# Designing a minibinder against YuzD

The target is the putative disulfide oxidoreductase YuzD from Bacillus subtilis.

Target sequence: MMKPVMLSVYGAENVCASCVNMPTAKDTYEWLEAALKRKYPNQPFEMQYIDIHEPPDNEHAKELAEKIRNDEYFYPLVLVEDKIVGEGNPKLKDVYEEMEKHGYTENR

Starting binder sequence: MKDLKGMSLQDLRQYLFGMVESRLMQIYEELVERGYDSEEVDDLVFDVYDILRDKIREFFKKLQ

Here is the predicted structure of the unmutated complex.
Amino acid sequence: MMKPVMLSVYGAENVCASCVNMPTAKDTYEWLEAALKRKYPNQPFEMQYIDIHEPPDNEHAKELAEKIRNDEYFYPLVLVEDKIVGEGNPKLKDVYEEMEKHGYTENR
Amino acid sequence: MKDLKGMSLQDLRQYLFGMVESRLMQIYEELVERGYDSEEVDDLVFDVYDILRDKIREFFKKLQ
Repeated sequence: MMKPVMLSVYGAENVCASCVNMPTAKDTYEWLEAALKRKYPNQPFEMQYIDIHEPPDNEHAKELAEKIRNDEYFYPLVLVEDKIVGEGNPKLKDVYEEMEKHGYTENR
Repeated sequence: MKDLKGMSLQDLRQYLFGMVESRLMQIYEELVERGYDSEEVDDLVFDVYDILRDKIREFFKKLQ
């Protein structure tokens, strides 16, 4: 069995907390986790949420968080390993294609 | 929605993006509920989404 793939969702609190029907980056995280659990119910994967204002202590995450804070990308920004698969809510087809490159197959 | 005045340019940029994304996702959900093919609707909605995201980014870059 291959090592579980890491998916990362970079985000921050919405700028308008009182705005109705404006999903948060954590909503994207939860939605993606649920979709992946349905797609790959027997193949574990890992997920992390990265606050762009408090990134973990590794160079890639710090660099990407800074790019987001400098308006190079919108958030949520979604990665499979080191590859960006979504700027905003990802297209699930693109996420699945990247997961398949890492050996994931439906219903296994 | 009253206080766009208090937002930095960066906040306005992310706010506009979030509103566009939210509305497009609502359209996606409604079309699928009406029986349109979910994969086809997904492709069409994301084509529009990709264009709008890029235009919003370009728009705010020109203001800087």

All structures and changes in binding described here are computed predictions, not measurements.

## Variant 1

Q: What do D42Y, Y49T and I56Y, all in helix 2, do to the starting binder?

A: They are predicted to be neutral, so the starting design remains the parent sequence. Y42 trades the aspartate's contact with target K91 for packing against target W31 and L92 and a hydrogen bond to the target P90 backbone. Meanwhile, T49 loses the tyrosine's bond to the target E87 backbone, and Y56 only grazes target F74. The binder shifts, and the gains and losses may cancel.

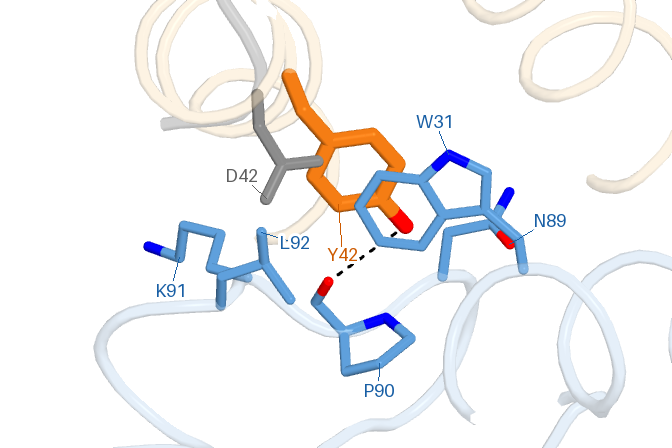
D42Y near target W31, P90, K91 and L92, with the old binder overlaid on the new pose, the old side chain gray, the new one orange and target residues blue. Each close-up shows one of several predicted models, with close polar atoms joined by dashes; a bond that most other predictions lack is treated as absent in the text.

## Variant 2

Q: How does the binder fare with R13M and Y15I in helix 1?

A: It is predicted to bind more weakly, and the parent sequence stays. In the parent, R13 forms a salt bridge and a backbone hydrogen bond with target D71, while Y15 lies against target C16, C19 and M22. The variant cannot be placed reliably, so its contacts are unknown. Methionine lacks the charge and isoleucine the broad ring, and either loss could matter.

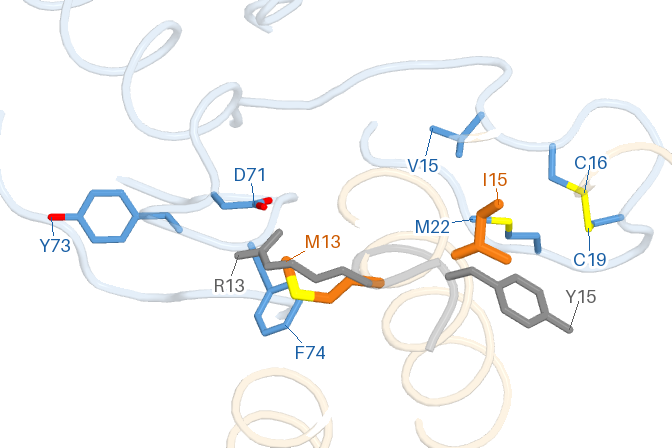
Y15I and R13M, with target C16, C19, M22, D71 and F74.

## Variant 3

Q: What follows from K2P in the binder's N-terminal loop and F46Y in helix 2?

A: The modelled interface improves, and this variant becomes the parent sequence. K2 has no stable partner, whereas P2 rests its compact, nonpolar ring against target C16 and C19. Y46 keeps the phenylalanine's packing along target N89, P90 and K91 and adds hydrogen bonds to that loop's backbone, as a hydroxyl allows. Either substitution could supply the gain.

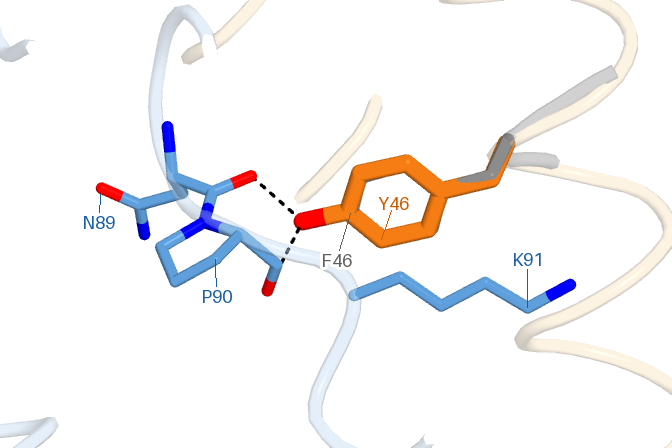
F46Y beside target N89, P90 and K91.

## Variant 4

Q: What is the effect of Y46N, R53Y and I56M in the binder's second helix?

A: The combination is predicted to be deleterious and is dropped. The binder sits differently: N46 contacts target Y96, while Y53 takes over the target N89–K91 loop from Y46. The R53 salt bridge to target E87 disappears, and neither position 53 nor 56 still covers target F74. The new arrangement apparently fails to repay these losses.

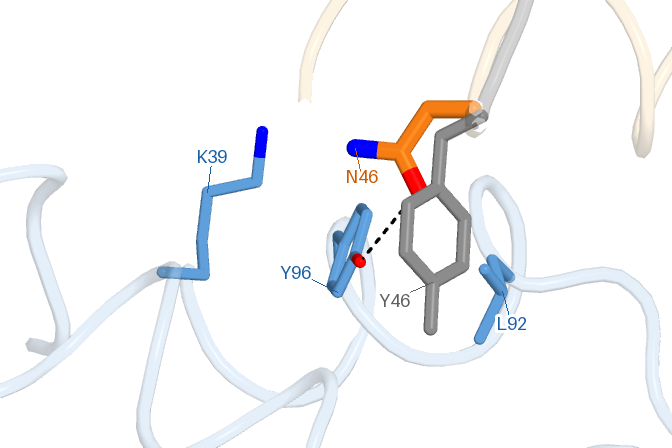
Y46N with target K39, L92 and Y96, the old binder overlaid on the new pose.

## Variant 5

Q: Suppose the binder takes M19Y in helix 1, with D42Q and Y46V in helix 2. What happens?

A: The modelled interface deteriorates, so none is kept. Q42 gains hydrogen bonds to the backbone of target P90 and L92. However, V46 touches only target K91, giving up the tyrosine's wider packing and backbone bonds, and Y19 hardly meets target M22, which the methionine lies against. The lost packing may outweigh what glutamine adds.

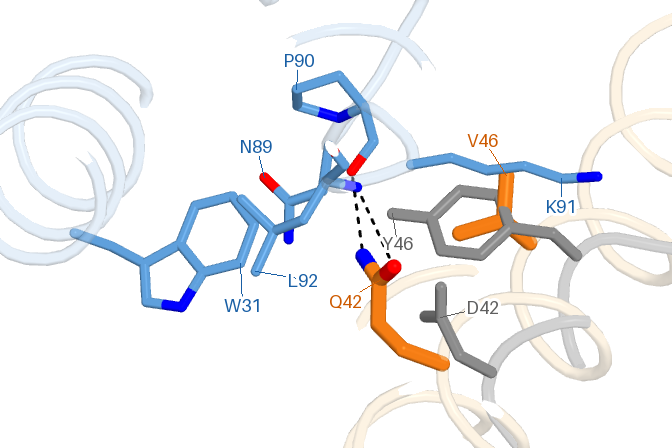
Y46V and D42Q, with target W31 and N89 through L92.

## Variant 6

Q: How do R53Y and I56Y, about a turn apart in binder helix 2, affect the design?

A: It is predicted to bind much more weakly, and the parent sequence stands. No dependable binding geometry emerges. Both original side chains lean on target F74, and R53 also pairs with target E87. Since I56Y is tolerated in variant 1, suspicion falls on losing the arginine, though adjacent bulky rings could also crowd each other.

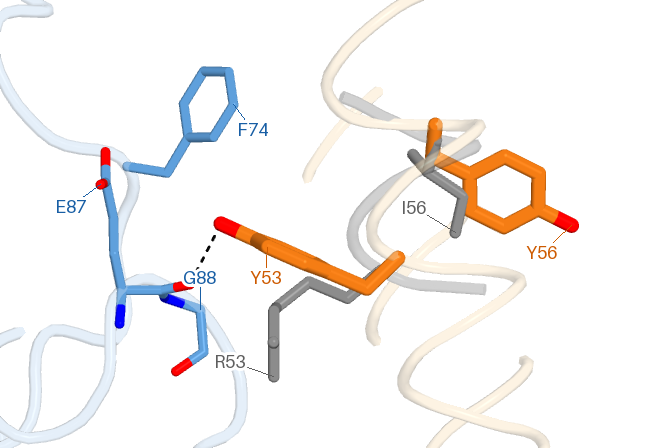
R53Y and I56Y near target F74, E87 and G88, the old binder overlaid on the new pose.

## Variant 7

Q: What comes of Q10R and Q14V in the binder's first helix?

A: The pair is predicted to be strongly deleterious and is discarded. In the parent sequence, Q10 hydrogen-bonds to target D71 and the target R69 backbone. Q14 bonds to the target Y75 backbone and touches target V15 and Y75. The variant's placement is uncertain, but valine has no side-chain amide to offer, and arginine may be too long to stand in for Q10.

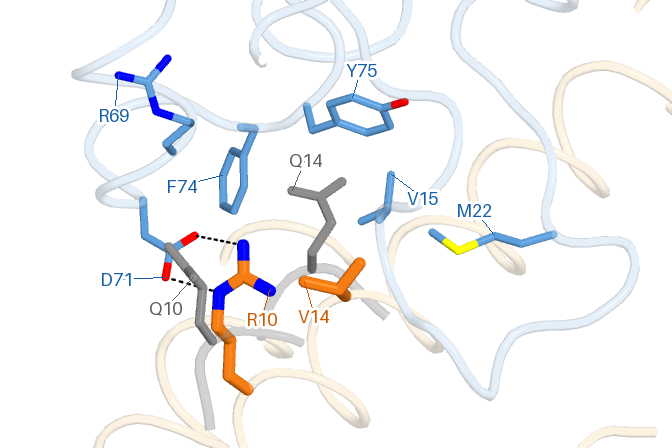
Q14V and Q10R, with target V15, R69, D71 and Y75.

## Variant 8

Q: How does the interface respond to M19R, E21Q and S22F in binder helix 1?

A: The variant is predicted to bind more tightly, and all three enter the parent sequence. R19 keeps contact with target M22 and adds a hydrogen bond to the target N21 backbone. F22 gives up the serine's bond to that backbone but lays its ring against target N21 and P23. Q21 preserves the glutamate's contacts with target G88 and N89. Adding packing while keeping a backbone bond plausibly helps, although no single substitution can be credited.

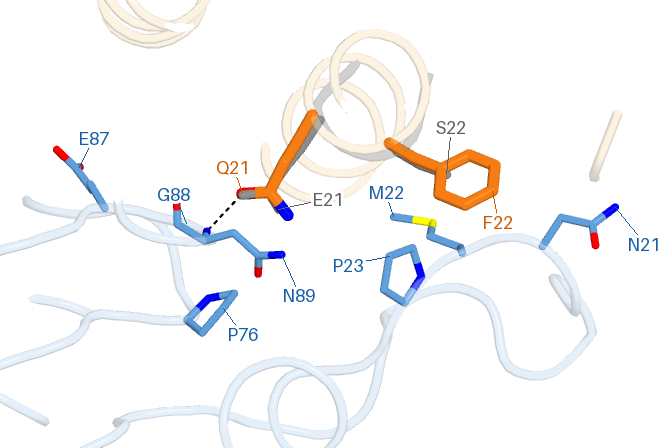
E21Q and S22F, with target N21, P23, G88 and N89.

## Variant 9

Q: What results from the binder substitutions F17A in helix 1 and Y46H in helix 2?

A: The modelled interface deteriorates, leaving the parent sequence as it is. A17 still touches target F74 but no longer reaches target G88. H46 retains packing and backbone hydrogen bonds at the target N89–K91 loop, while binder Y49 loses its bond to the target E87 backbone. Smaller side chains may fill the interface less well, but the contacts do not settle the cause.

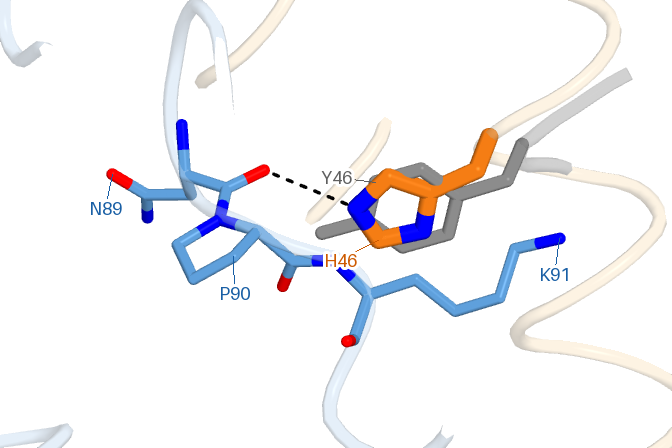
Y46H beside target N89, P90 and K91.

## Variant 10

Q: What do D42Q and R57D, toward opposite ends of binder helix 2, do together?

A: Predicted binding is far weaker, and neither is retained. D42 only brushes target K91, whereas R57 lies against target F74 and forms a salt bridge with target E87. The variant has no trustworthy pose to inspect. Charge reversal is the likelier cause, since it would put an acid near target E87.

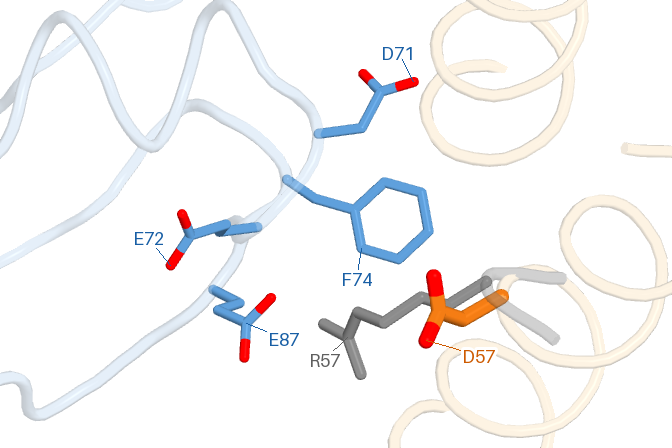
R57D with target D71, E72, F74 and E87.

## Variant 11

Q: How does the binder respond to R13W and Q14I, neighbours in helix 1?

A: The modelled interface deteriorates sharply, and the parent sequence is unchanged. The new contacts cannot be assigned with confidence. Tryptophan cannot reproduce the R13 salt bridge to target D71, and the isoleucine side chain cannot hydrogen-bond to the target Y75 backbone. This patch seems to need polar partners despite its aromatic residues.

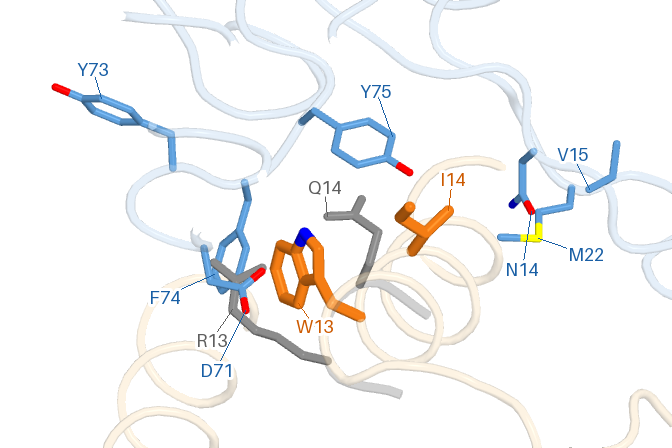
Q14I and R13W, with target V15, D71, F74 and Y75.

## Variant 12

Q: What happens with D11L and Q14F in the same binder helix?

A: They are predicted to be highly deleterious and are not carried forward. Both original residues touch target V15, which might seem to suit nonpolar replacements, yet the variant finds no convincing pose. As in variants 7 and 11, a large setback accompanies a nonpolar residue at position 14. This suggests that the Q14 bond to target Y75 matters, although Q14 is never changed alone.

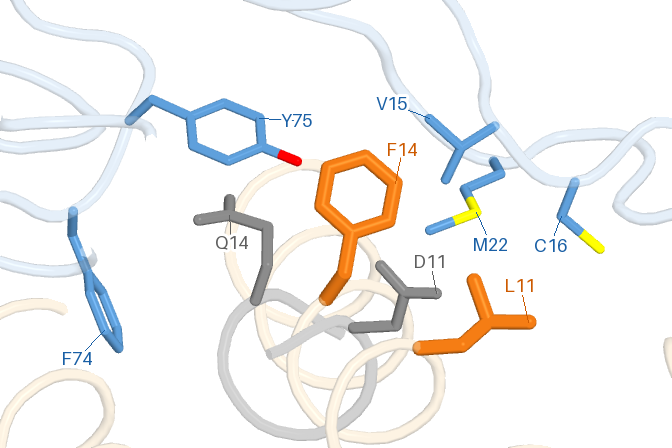
Q14F and D11L, with target V15, C16 and Y75.

## Variant 13

Q: What is the outcome of M1G at the binder's N-terminus and D42E in helix 2?

A: The pair is predicted to be beneficial and joins the parent sequence. One methylene longer than aspartate, E42 turns a marginal contact with target K91 into packing and hydrogen-bonds to the target L92 backbone. Binder D43 also gains a salt bridge to target K93, and binder F17 reaches target E87. Position 1 has no persistent contact before or after, so D42E is the more plausible contributor, though it is not tested separately.

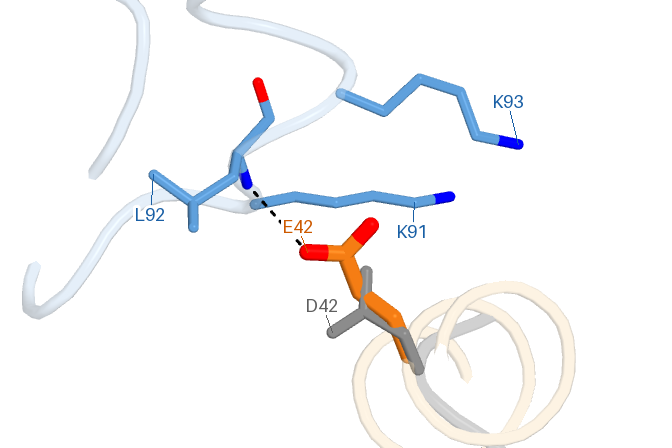
D42E beside target K91, L92 and K93.

## Variant 14

Q: How does F17A in binder helix 1 fare when paired with Y46F in helix 2?

A: The result is predicted to be neutral, so the parent sequence is kept. A17 holds on to target F74 alone. F46 still lies against target P90 and K91 but lacks the tyrosine's hydrogen bonds. New bonds from binder R53 and R57 to the backbones of target E87 and E72, respectively, may compensate. Neither the F17 ring nor the Y46 hydroxyl appears essential here, which hints that histidine is the liability in variant 9, though the parents differ.

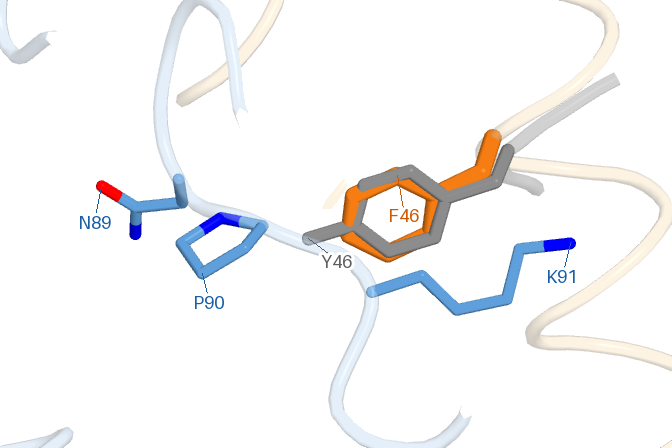
Y46F beside target N89, P90 and K91.

## Variant 15

Q: What do M7E in the binder's N-terminal loop and R13K in helix 1 change?

A: The variant is predicted to bind more weakly and is set aside. Position 7 moves from target V15 to target C16. K13 keeps the salt bridge to target D71 and contact with target F74, but loses the arginine's backbone hydrogen bond. Binder Q10 also loses its bonds to target R69 and D71. Charge alone may not replace arginine's wider bonding, although M7E could share the blame.

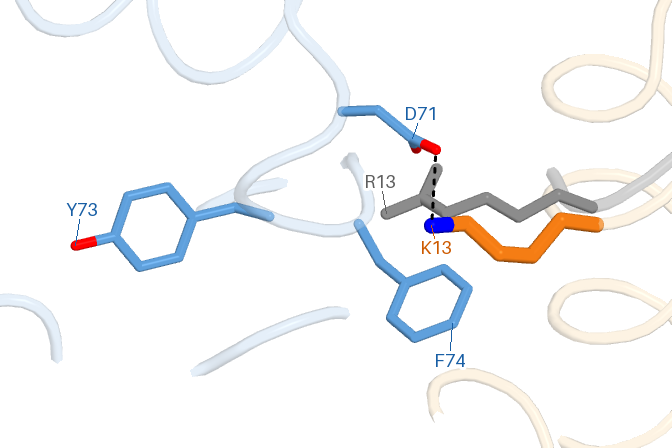
R13K with target D71, Y73 and F74.

## The resulting design

The best design is variant 13, which carries M1G, K2P, M19R, E21Q, S22F, D42E and F46Y. It is predicted to bind much more tightly than the starting binder, with moderate confidence in the modelled interface.

Final binder sequence: GPDLKGMSLQDLRQYLFGRVQFRLMQIYEELVERGYDSEEVEDLVYDVYDILRDKIREFFKKLQ

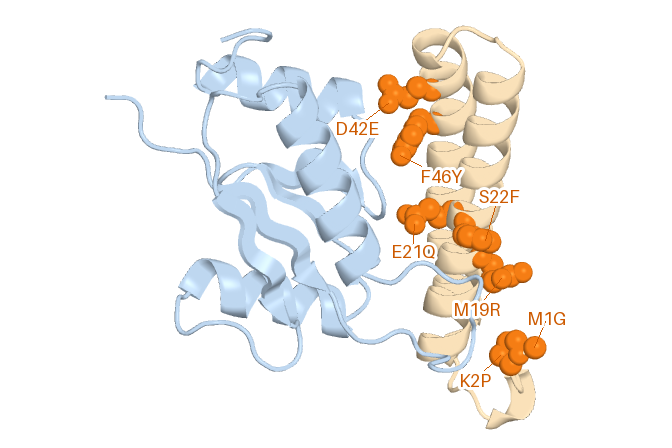
The final complex, with the target pale blue, the binder pale orange and side chains that differ from the start as orange spheres.

## What YuzD wants from a binder

On binder helix 1, the predictions favor glutamines at 10 and 14 and arginine at 13, bonding to target R69, D71 and Y75. On helix 2, they favor arginines at 53 and 57, which both cover target F74 and pair with target E87.

Along target N89–K93, the favored binder offers tyrosine or phenylalanine at 46, glutamate at 42 and an acid at 43 facing the lysines. Near target C16–P23, it offers proline at 2, rings at 15 and 22, and a long hydrogen-bond donor at 19.

Because substitutions always come in groups, each preference is an inference. The predictions argue against nonpolar residues at binder positions 13 and 14, losing the positive charge at 53 or 57, and asparagine, valine or histidine at 46.